Side-chain substitutions in a nanobody directed at a DUF1652 protein

The target was a DUF1652 domain-containing protein from Pseudomonadaceae. Its site comprised a largely helical surface and an adjoining strand, with both nonpolar and charged side chains.

Target sequence: MKRSEHLTVTDIETVLNNSMRSVRSKCRVEADRTLTVQLNYQDEDFTVVGISRDQYRDVQSLRQLGRHLLEEIEATIIMSAMRNNTSLRAKAQAH

Starting nanobody (VHH) sequence: QVQLQESGGGLVEAGGSLRLSCLGSGLFSSYNVIGWFRQAPGKEREFVASIAGRYSITNYADSVKGRFTISRDNAKNTVYLQMSSLKPEDTAVYYCAGFSVTRPAVWGQGTQVTVSS

Residues are numbered sequentially along each chain, not by an antibody scheme. All structures and effects on binding were computed rather than measured. Each trial modified the best design so far, called the parent, and its substitutions were carried forward only where stated.

1. Following R54P+S56G+A105G, the complex was predicted to be about as stable as before. In CDR2, Arg54 had rested against target His68 and made a backbone hydrogen bond to target Glu72. Proline lost both contacts, but Gly56 supplied a new backbone bond to Glu72 as the pose shifted, possibly in compensation. Gly105 in CDR3 made no lasting contact. The starting design remained the parent.

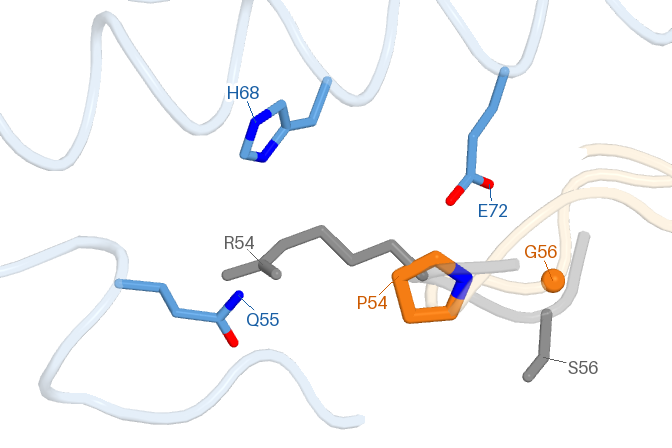
R54P and S56G near target Gln55, His68 and Glu72, with old side chains gray, new ones orange and target residues blue. The close-ups each come from a single predicted structure, whose polar contacts are dashed; the description keeps to bonds found in a majority of the models.

2. Per the model, binding after Y55H+F99L rose relative to the parent. Like the tyrosine, His55 lay against target Val48, Leu65 and Leu69 and hydrogen-bonded to target Gln55, but it added a side-chain bond to Glu72. An imidazole ring, with two nitrogens, is suited to linking two polar partners. In CDR3, Leu99 kept target Ile78 while exchanging Ala75 and Met82 for Met79 and Leu88. Neither substitution was tested alone, and both were carried forward.

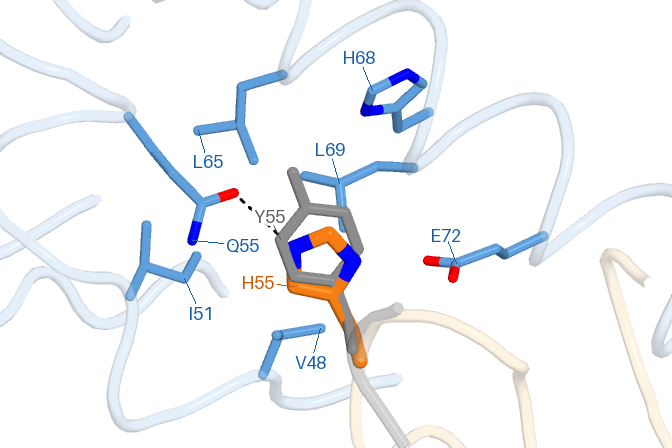
Y55H among target Val48, Gln55, Leu65, His68, Leu69 and Glu72.

3. The predicted binding outcome for A52T, compared with the parent, was a gain. Alanine in CDR2 had simply leaned on target Glu72, whereas threonine also hydrogen-bonded to it. A hydroxyl is a good donor to a carboxylate, and this bond, with the added bulk, may have outweighed the loss of binder Arg54's backbone bond to the same residue. Thr52 was retained.

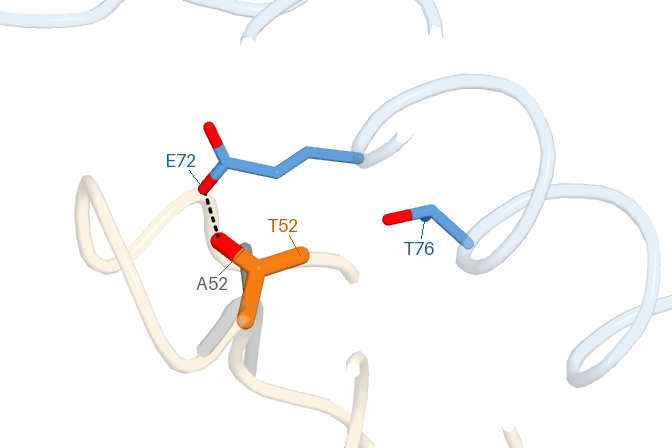
A52T beside target Glu72 and Thr76.

4. The I57M+R103G+A105S variant, set against the parent, was a stronger binder in the model. Met57 kept the isoleucine's contacts with target Phe46, Val48, Glu72 and Ile73 and also reached Leu69, as a longer, flexible chain might. Nearby, binder Thr58 paired backbone to backbone with target Thr47, and binder Asn59 bonded to the backbone of target Asp45. In CDR3, position 103 remained without steady contact and position 105 still met target Met82. The contacts pointed toward Met57, although no variant isolated it. All three substitutions entered the parent.

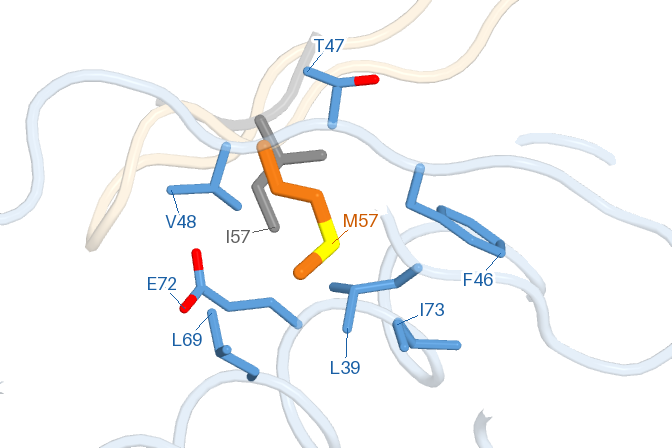
I57M among target Phe46, Thr47, Val48, Leu69, Glu72 and Ile73.

5. S50K+N59Y was predicted to weaken binding greatly. Binder Ser50 had only grazed target Thr76 and Met79, while Asn59 had bonded to the target strand and lain against Phe46 and Thr76. The variant could not be placed reliably on the target. Crowding by two larger side chains was therefore plausible but unconfirmed.

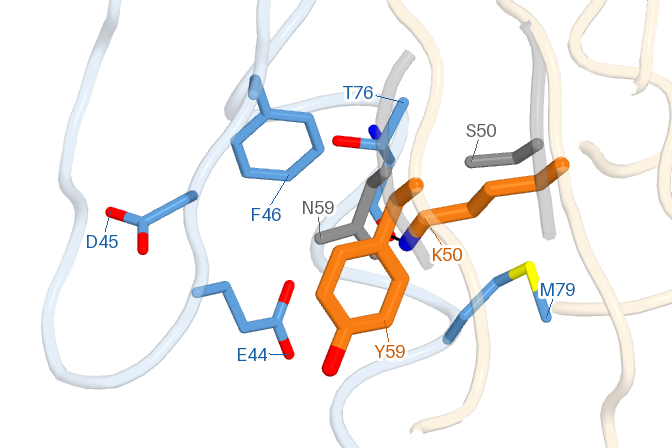
N59Y and S50K with target Glu44, Asp45, Phe46, Thr76 and Met79.

6. The H55M+M57F variant was modelled as a far weaker binder than the parent. Met55 lacked the histidine's side-chain hydrogen bonds to target Gln55 and Glu72, and Phe57 did not reach target Leu69. Binder Thr58 and Asn59 also lost their bonds to the strand. New backbone bonds from binder Gly53 and Arg54 to Glu72 apparently could not compensate.

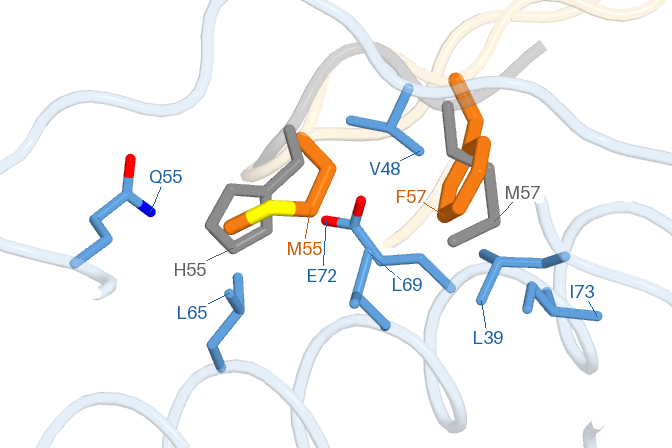
H55M and M57F among target Val48, Gln55, Leu65, Leu69, Glu72 and Ile73.

7. Following G35L+N59W, the computed complex was less stable. Trp59 spread onto target Glu44, Ile77 and Ser80, trading the bond to the Asp45 backbone for one to Glu44. Leu35 in CDR1 reached target Ser80, but binder Phe37 left target Met79 and Met82, and binder Asp62 approached the like-charged target Glu44. The new contacts seemed to be worth less than those they displaced.

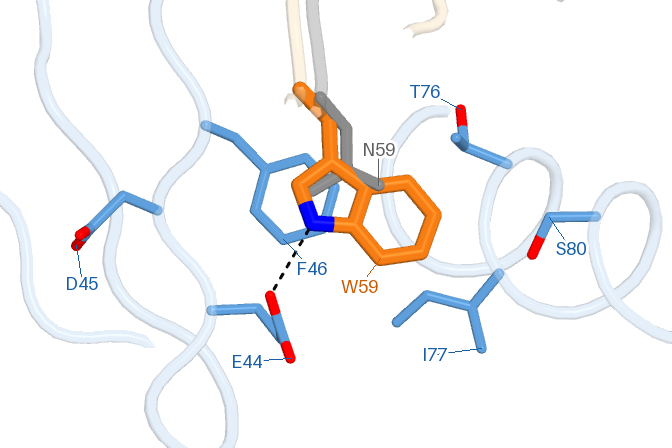
N59W with target Glu44, Asp45, Phe46, Thr76, Ile77 and Ser80.

8. Per the model, binding after G35N+R54Y fell far below that of the parent. Asn35 hydrogen-bonded to target Arg83, while Tyr54 gained a backbone bond to target Glu72 but lacked the arginine's contact with His68. The pose shifted, and the binder's framework lost contacts: Phe37 with target Met79 and Met82, and Phe47 with target Ser80. As in trial 7, replacing Gly35 coincided with disengagement of Phe37.

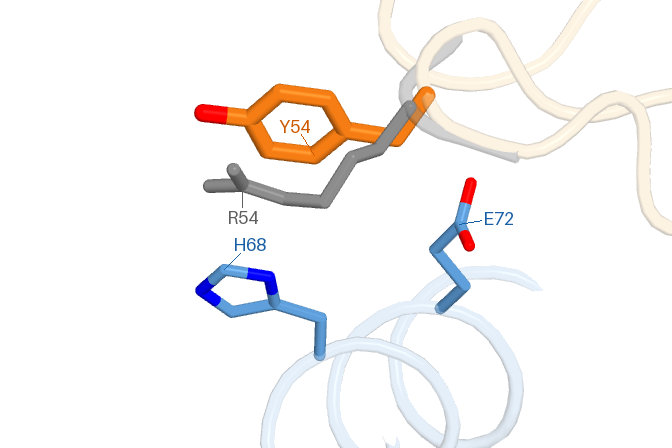
R54Y beside target His68 and Glu72.

9. The computed binding outcome for V33W, compared with the parent, was a loss. Valine in CDR1 had fitted against target Ala75 and Met79. Tryptophan kept Met79 and hydrogen-bonded to Thr76, but left Ala75. Binder Phe37, Arg54 and Leu99 lost their packing against target Met79, Glu72 and Ile78, respectively, suggesting that the large indole held other residues away from the helix.

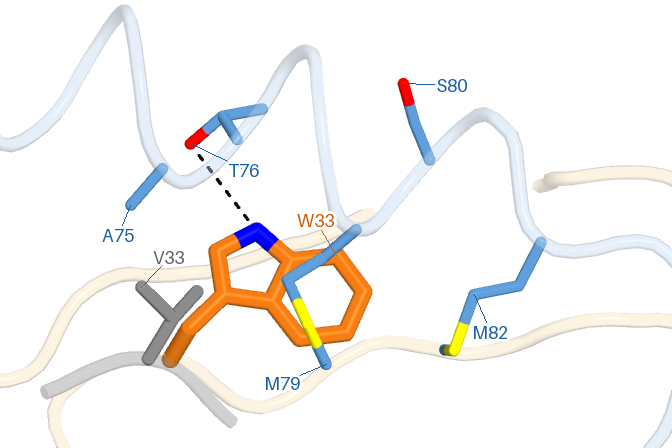
V33W with target Ala75, Thr76, Met79, Ser80 and Met82.

10. The T52L variant, set against the parent, was predicted to be a much weaker binder. No dependable arrangement of the complex emerged, so its contacts were unknown. Leucine could not reproduce the threonine's hydrogen bond to target Glu72, and it was probably too bulky as well.

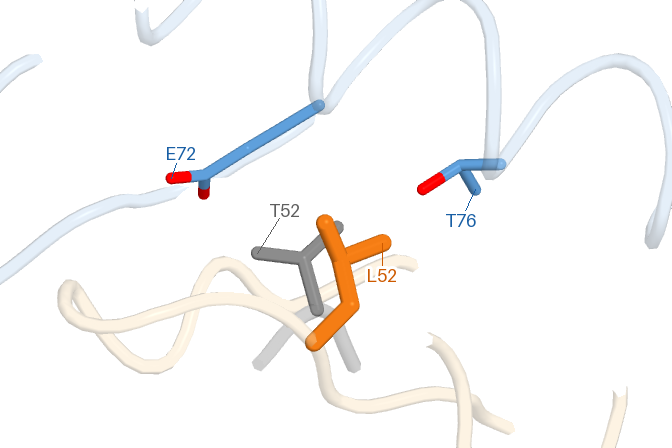
T52L beside target Glu72 and Thr76.

11. M57V+G98L+L99V sharply weakened modelled binding. Val57 fell short of target Leu69 and Ile73, Val99 lost target Ala75 and Ile78, and Leu98 found no consistent partner. The pose moved, and the strand hydrogen bonds of binder Thr58 and Asn59 disappeared. Shortening two nonpolar side chains likely left the interface underfilled, though the three effects could not be separated.

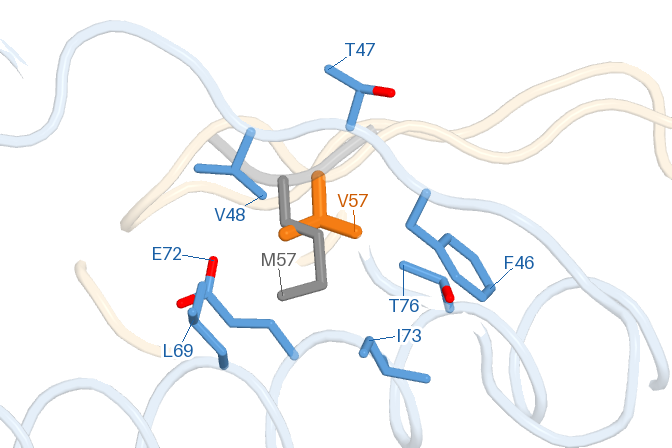
M57V among target Phe46, Val48, Leu69, Glu72 and Ile73.

12. The S56N variant was a weaker binder than the parent in the prediction. Serine had only brushed target Thr47 and Glu72, and asparagine brushed Glu72 alone. Elsewhere, target Asp45 lost both its backbone bond with binder Asn59 and its salt bridge with binder Lys65. The effect appeared indirect, since the local contacts did little to explain it.

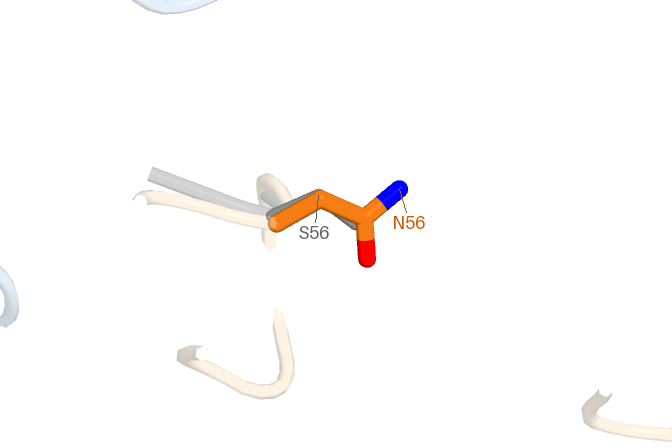
S56N, with no target residue near enough to be drawn.

13. Following V33F+I34F, the complex was predicted to be far less stable. Phe33 met target Ala75 and Met79 as valine had, and position 34 remained marginal to the interface, so direct contacts did not account for the drop. Binder Asn59 and Lys65 again released target Asp45, and binder Arg54 left target Glu72. Two adjacent aromatic rings may have disturbed the nanobody's own packing.

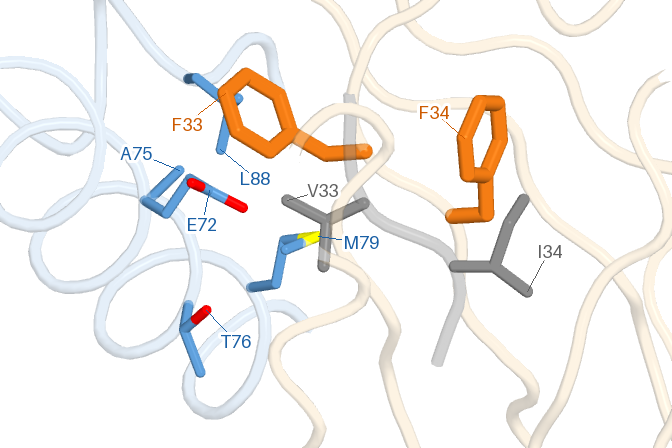
V33F and I34F with target Glu72, Ala75, Thr76, Met79 and Leu88.

14. Per the model, binding after V33F+T52K+S56K dropped steeply relative to the parent. The variant had no trustworthy placement on the target. Lysines near target Glu72 might seem complementary, but Lys52 replaced a compact hydrogen-bonding residue with a long chain that may not have fitted. Either accompanying substitution could also have contributed.

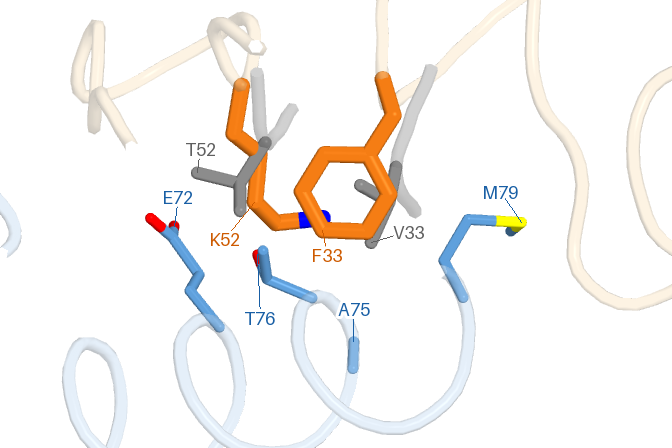
V33F and T52K with target Glu72, Ala75, Thr76 and Met79.

15. The predicted binding outcome for T52S, with the parent as reference, was a loss. Serine preserved both the hydrogen bond and the packing against target Glu72, so the contacts offered no explanation. Threonine's extra methyl group may have filled a small space or kept the hydroxyl oriented.

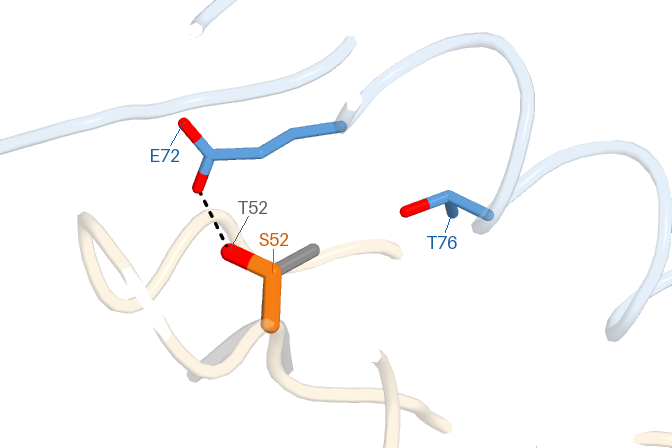
T52S beside target Glu72 and Thr76.

16. The G35F variant, set against the parent, was a weaker binder in the model. Where glycine had scarcely reached target Met79, phenylalanine lay against it and Thr76. The pose shifted, however, separating binder Phe37 from target Met79 and Met82, and binder Phe47 from target Ser80. This single substitution supported the inference from trials 7 and 8 that a larger residue here displaced the framework.

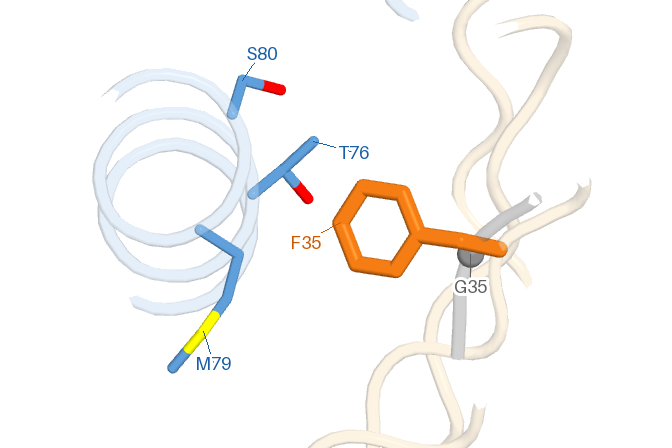
G35F with target Thr76, Met79 and Ser80.

The best design was that of trial 4, carrying A52T+Y55H+I57M+F99L+R103G+A105S. It was predicted to bind far better than the starting nanobody, and its interface was modelled with confidence.

Final sequence: QVQLQESGGGLVEAGGSLRLSCLGSGLFSSYNVIGWFRQAPGKEREFVASITGRHSMTNYADSVKGRFTISRDNAKNTVYLQMSSLKPEDTAVYYCAGLSVTGPSVWGQGTQVTVSS

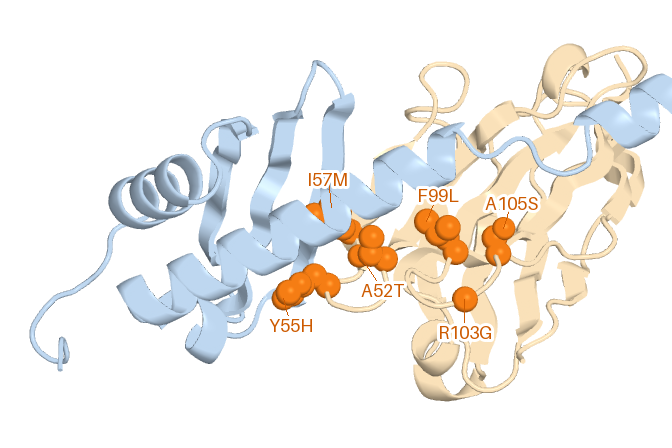
The final complex, with the target pale blue, the binder pale orange and side chains that differ from the start as orange spheres.

Overall, the predictions favored a binder whose CDR2 offered compact hydrogen-bonding side chains to target Glu72. Threonine was preferred at binder position 52 over alanine, serine or leucine, and histidine at 55 linked Glu72 with target Gln55. A long, flexible nonpolar residue at 57 reached target Leo69's neighborhood between helix and strand, while binder Thr58, Asn59 and Lys65 held that strand at Thr47 and Asp45. Farther along the helix, target Ala75, Ile78, Met79 and Met82 were best served by nonpolar cover from binder Val33, Phe37, Leu99 and Trp107, with glycine at 35. The predictions disfavored added bulk at binder positions 33, 35 and 52, asparagine at 56, and combinations that enlarged 59 or shortened 57 and 99. New contacts did not improve predicted binding when they came at the expense of the framework packing or the hydrogen bonds to the strand.